# Tuning a nanobody against a Cytophagales response regulator

The target is a response regulator from Cytophagales, possibly a single domain of the protein.

Target sequence: MMKKVECILLVDDDEATNYLNELMITELDLTEHLLQARNGKMALDLLQEHARQHQRLPNLILIDINMPVMDGFAFINAYRQLNLHSNPSLIAVLTTSPNASDMERVRNIGINDYIVKPLTEQILLKLLEKL

The binder is a 118-residue nanobody.

Starting sequence: EVQLQASGGGLVQPGGSLRLSCAASGIILDEYWMSWYRQAPGKQREVVATITTEGIKAYQDSVEGRFTISRDMAKNTVYLQMNSLKPEDTAVYFCNAFLGFRGGEEYWGQGTQVTVSS

The two are predicted to dock like this:
Amino acid sequence: MMKKVECILLVDDDEATNYLNELMITELDLTEHLLQARNGKMALDLLQEHARQHQRLPNLILIDINMPVMDGFAFINAYRQLNLHSNPSLIAVLTTSPNASDMERVRNIGINDYIVKPLTEQILLKLLEKL
Amino acid sequence: EVQLQASGGGLVQPGGSLRLSCAASGIILDEYWMSWYRQAPGKQREVVATITTEGIKAYQDSVEGRFTISRDMAKNTVYLQMNSLKPEDTAVYFCNAFLGFRGGEEYWGQGTQVTVSS
Repeated sequence: MMKKVECILLVDDDEATNYLNELMITELDLTEHLLQARNGKMALDLLQEHARQHQRLPNLILIDINMPVMDGFAFINAYRQLNLHSNPSLIAVLTTSPNASDMERVRNIGINDYIVKPLTEQILLKLLEKL
Repeated sequence: EVQLQASGGGLVQPGGSLRLSCAASGIILDEYWMSWYRQAPGKQREVVATITTEGIKAYQDSVEGRFTISRDMAKNTVYLQMNSLKPEDTAVYFCNAFLGFRGGEEYWGQGTQVTVSS
């Protein structure tokens, strides 16, 4: 039986990437609720509104590290400072081009899931096993 | 007890090659992010290359295409193959093992000197 989580948040400025990831998650029936944002600011606003209205907060956040407006590092820092729920999200960082300095930044903020795009079914299922 | 033993440094001419080795005991390599760091005189220690638990490799921009990180699970050893060496690669190189789960685990090896000079 495939594990199904209550909420996943996708944060990526690329519409095509968001669409393909949504299709995969929906076809595999992996979550009750799927949230999407096209930058870190939108994602942060969305999560604050959900918390205020006592709506579901994500078990898994999939976030592109390189985005305009608010990059993935800035989002992660801001989100954690808000401390919106007691059971923190699993955060996985996505990139098209891995770089050692970015990996070091990711590990220093306590994230162990660093993924080279594209997101695949195999990678996603492995992440869900950690929940 | 965890130990990381780095070796393979030396003096080499510009354009030459070296292979660094980091023999690990007390850990299983694919359970940790394994990295090579370097520290040149008067500079801060900087990350050079990392291989994740899943085997994703990443490099500092200045060494991309010249250096290759790898691991041999049978020998429990991480390598840094350094090709086309330049004087600015001169530094003490350190092996690092990192796991950020549940309070974090980090281990450092002793350094091995790499000197690139005519």

Numbering runs sequentially along each chain, without an antibody scheme. The site centers on a target helix carrying A100, M103, E104, V106 and R107. Beside it lie loop residues P98, N99 and N112, a strand with D113, Y114 and V116, and K126 on another helix.

All structures and binding changes here come from computation, not laboratory measurement. Each variant is built on the current lead, the best design so far, and compared with it.

## The helix face and CDR3

W33V+F101Q is expected to be a much weaker binder. In CDR1, W33 lies against target M103, V106, R107, N112 and Y114, while CDR3's F101 has no steady contact. The variant has no reliable pose. Valine cannot cover the same surface as tryptophan, which makes W33V the likelier cause, though the mutations are not separated.

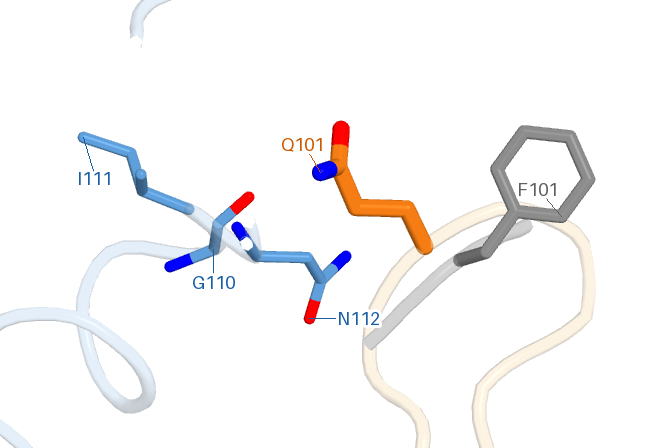
F101Q near target G110, I111 and N112, overlaid on the earlier design's pose, with the old side chain gray, the new one orange and target residues blue. The close-ups each come from a single predicted structure, whose polar contacts are dashed; the text counts only contacts that most of the models share.

N96Q makes essentially no predicted difference. The longer amide keeps this CDR3 position's hydrogen bond to target R107, although binder E106 loses its salt bridge to that arginine. The starting design remains the lead.

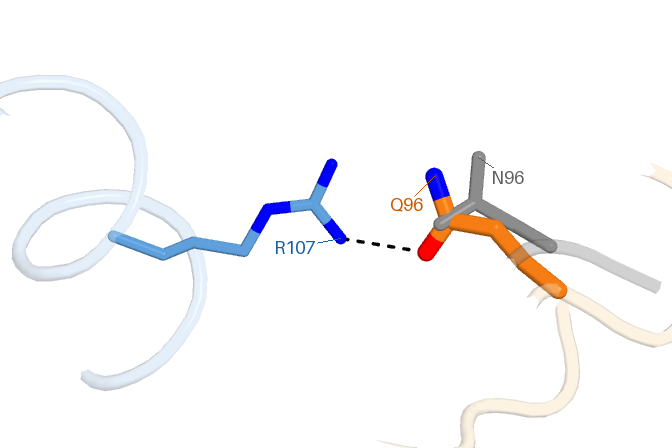
N96Q beside target R107.

F98P is strongly disfavored by the calculation. Binder F98 rests against target R107, and with proline the model cannot place the nanobody confidently. An aromatic ring suits arginine's long, flat-ended side chain; proline removes that surface and may also distort CDR3.

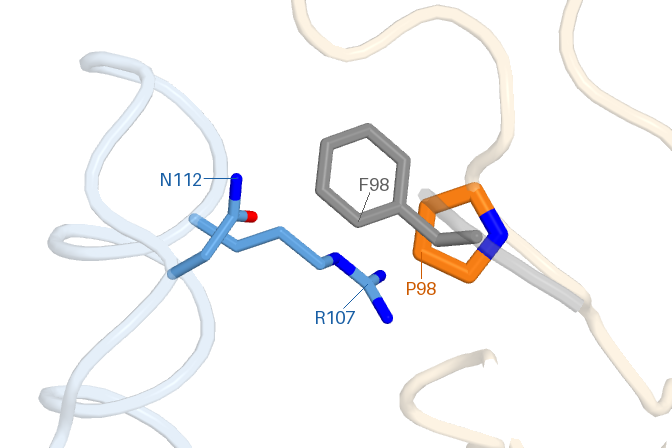
F98P with target R107 and N112.

## CDR2 between helix and strand

I56Y+A58Y brings a large predicted loss. Binder I56 nestles against target P98, M103, I115 and V116, and A58 against P98, N99 and M103. The variant's pose is uncertain, plausibly because two tyrosines overfill this space.

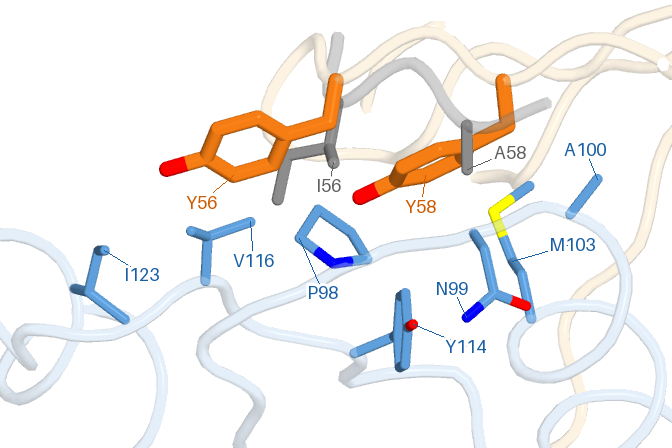
I56Y+A58Y among target P98, N99, A100, M103, Y114, V116 and I123.

T52Y+E106L also underperforms badly in silico. Binder T52 touches target M103, and E106 pairs with target R107; no dependable pose remains after the change. Either crowding or the lost charge could matter, although N96Q loses the same salt bridge without apparent cost.

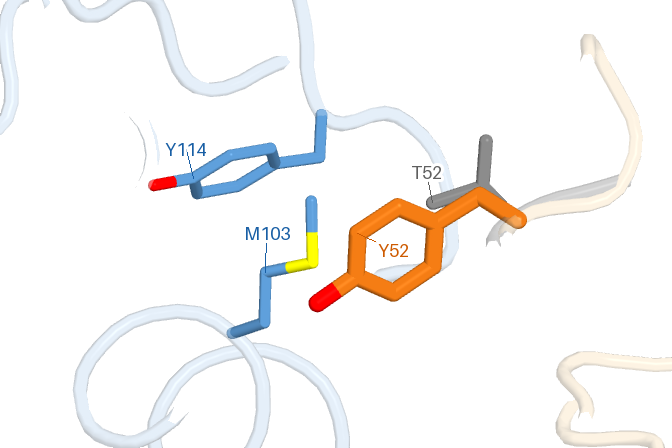
T52Y overlaid on the earlier design's pose, near target M103 and Y114.

A58F is expected to hurt. Alanine's methyl group fits against target P98, N99 and M103, whereas phenylalanine leaves the docking uncertain. This single mutation suggests that there is little room at binder position 58.

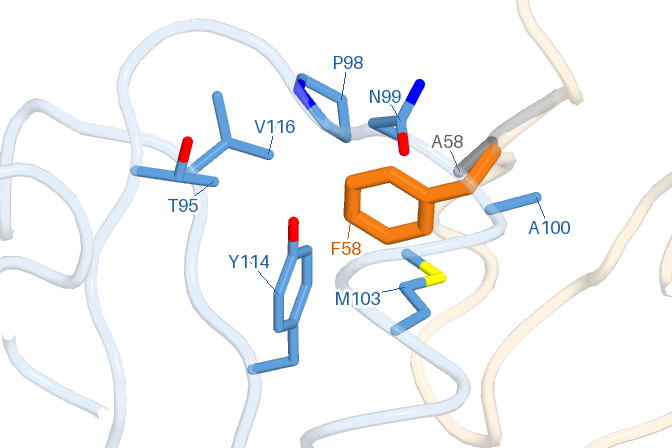
A58F overlaid on the earlier design's pose, amid target T95, P98, N99, A100, M103, Y114 and V116.

The calculation strongly disfavors I56F+A58S. Both original residues touch target P98 and M103, and the variant has no trustworthy pose. Serine is small, so the ring at 56 may be responsible, but a hydroxyl in this snug spot could also cost something.

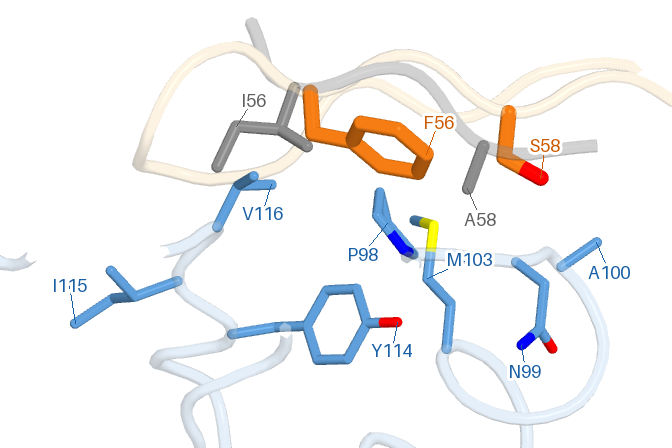
I56F+A58S with target P98, N99, A100, M103, Y114, I115 and V116.

## Edges of the site and backbone contacts

E54D+G100P gives a predicted gain and becomes the current lead. Binder D54 keeps the salt bridge to target K126, and binder P100 keeps the backbone hydrogen bond to target N112. Meanwhile, W33 stops packing against target N112, and I56 against M103. These contacts do not explain the gain. Proline may stiffen CDR3 usefully, but neither mutation is tested alone.

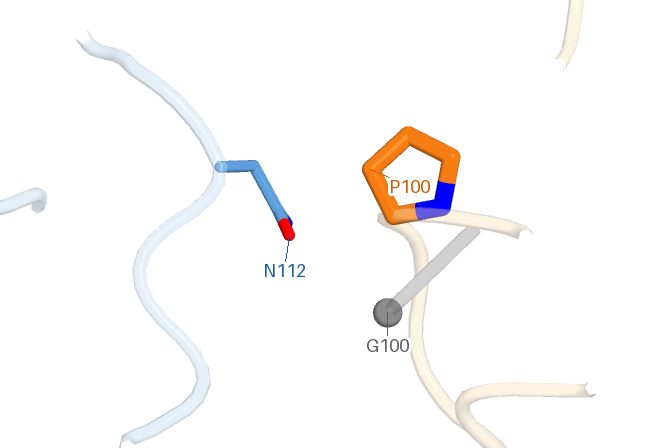
G100P next to target N112.

Y59W+F98M is expected to be a far weaker binder. Binder Y59 makes a backbone-to-backbone hydrogen bond with target A100, and F98 lies against target R107. The variant cannot be placed with confidence. As with F98P, the ring at 98 is gone, though the bulkier tryptophan may contribute.

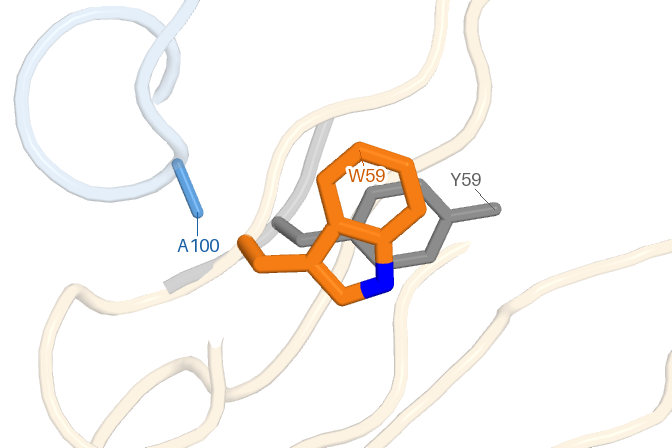
Y59W near target A100.

Y59G produces a large predicted gain and takes over as lead. The bond to target A100 survives, since it needs no side chain. Binder W33 gains packing against target V106 and N112, plus a hydrogen bond to N112. In exchange, binder T52 and A58 lose contact with target M103, and D61 loses its hydrogen bond to target N99. Glycine's flexibility may let the nanobody settle into a better position.

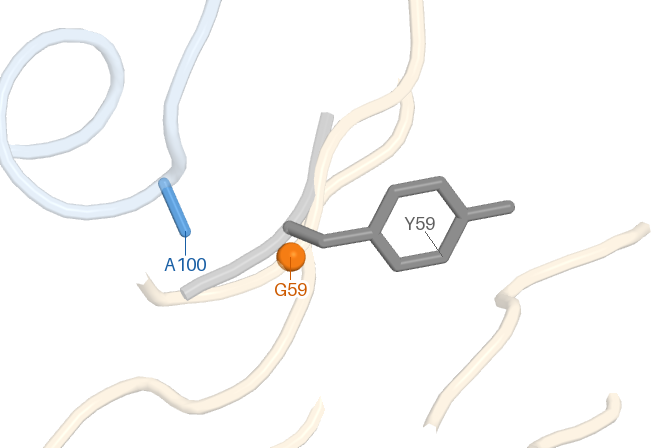
Y59G near target A100.

## CDR2 along the strand

I56G+E106D is expected to hurt severely. In the current lead, I56 packs against target Y114 and V116, and E106 pairs with target R107. The variant's pose is unreliable. Glycine removes the hydrophobic contact, and the shorter aspartate may struggle to reach the arginine.

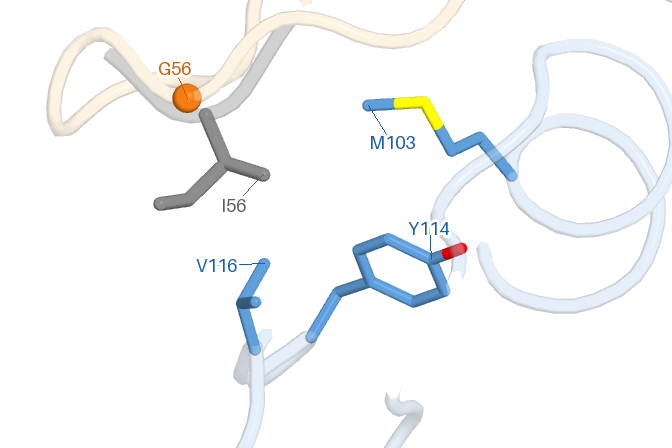
I56G overlaid on the earlier design's pose, with target M103, Y114 and V116.

D54W+I56M underperforms in silico. Binder W54 hydrogen-bonds to target D113 and packs against D113, I123, K126 and L127. M56 keeps target Y114 and V116 and adds M103. However, the K126 salt bridge disappears, as does W33's packing against target V106. Those losses may outweigh both the added surface and the removal of an acid near D113: more contacts need not make a better design.

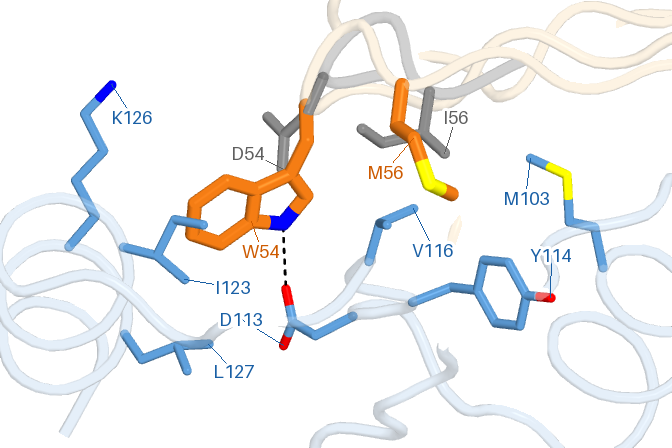
D54W+I56M with target M103, D113, Y114, V116, I123, K126 and L127.

## The target's loops

For K57W+A58I, the predicted loss is large. Binder K57 only grazes target M103, while A58 sits against target P98 and N99. No convincing pose emerges, consistent with crowding at 58, though the tryptophan could share responsibility.

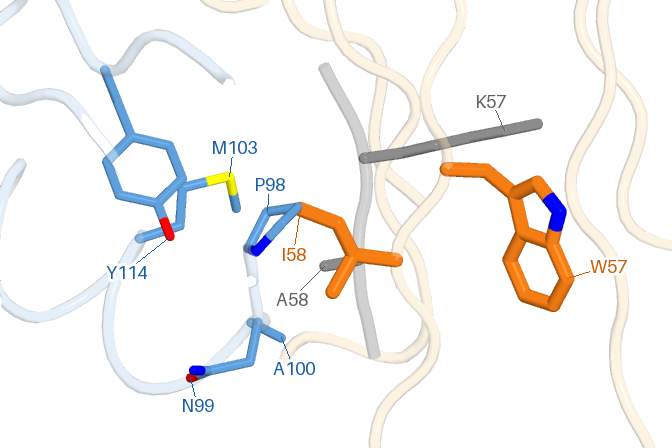
K57W+A58I near target P98, N99, A100, M103 and Y114.

P100I leaves predicted binding about the same, so the lead keeps proline. Binder P100 packs against target N112, and isoleucine extends this to R107, G110 and I111. The extra contact brings no evident benefit, but proline does not appear essential.

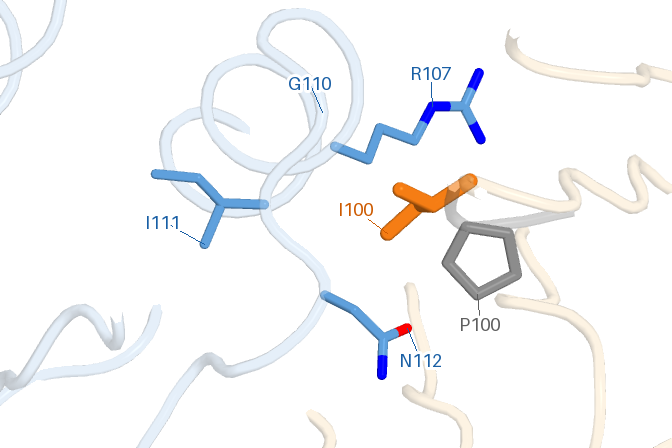
P100I with target R107, G110, I111 and N112.

K57Y+A58V is heavily disfavored by the calculation. It replaces K57, which hardly reaches target M103, and A58, which meets target P98 and N99. The pose is again uncertain. Even valine may be too large at 58, although the tyrosine's effect is not isolated.

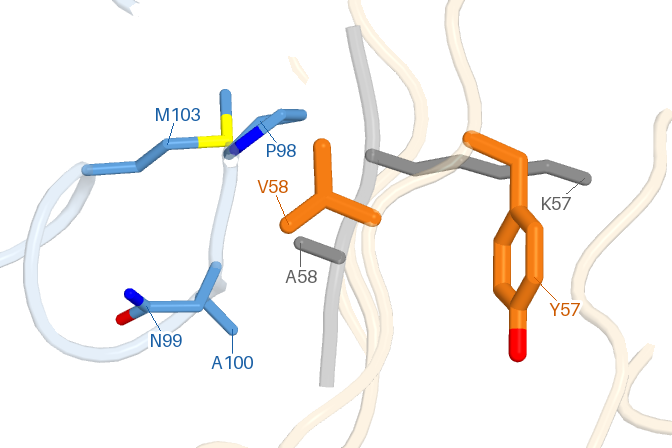
K57Y+A58V near target P98, N99, A100 and M103.

A58G+F101S outperforms the current lead in silico, and both mutations are kept. Where alanine packs against target P98 and N99, glycine only brushes P98, N99, A100 and M103, and binder I56 gains packing against P98. Binder S101 lightly touches target G110, whereas F101 has no steady partner. Removing the methyl may let CDR2 sit closer, but the gain belongs to the pair.

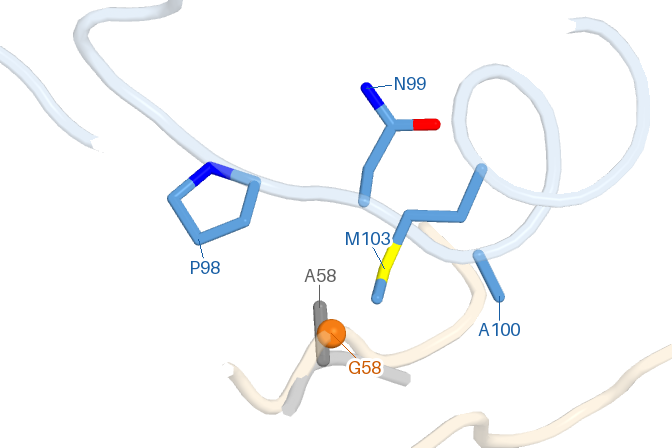
A58G with target P98, N99, A100 and M103.

## What this target wants

The best design carries E54D+A58G+Y59G+G100P+F101S. It has a confidently modeled interface and is expected to be a much stronger binder than the starting design.

Final sequence: EVQLQASGGGLVQPGGSLRLSCAASGIILDEYWMSWYRQAPGKQREVVATITTDGIKGGQDSVEGRFTISRDMAKNTVYLQMNSLKPEDTAVYFCNAFLPSRGGEEYWGQGTQVTVSS

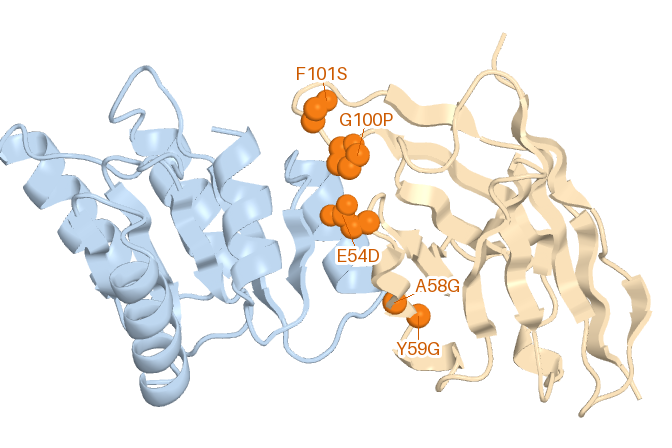
The whole final complex, with the target pale blue, the binder pale orange and side chains that differ from the start as orange spheres.

The predictions favor a broad aromatic at binder position 33, spanning the target's helix and strand. Target R107 is a hub, met by binder F98's ring, hydrogen bonds from Y37 and N96, and a salt bridge from E106. Binder Y37, V47 and T50 also cover the helix, but are never varied.

In CDR2, the favored pattern is an acid at 54 facing target K126, isoleucine at 56 against target P98, Y114 and V116, and glycines at 58 and 59, with the latter's backbone bonded to target A100. In CDR3, position 100 accepts proline or isoleucine beside target N112.

The calculations argue against bulk at binder position 58. Variants that remove the rings at 33 or 98, replace I56, or put aromatics at 52, 54 or 57 also fare poorly, although most carry a second mutation. Overall, the predictions favor keeping the aromatic anchors and leaving CDR2 room to settle against the target.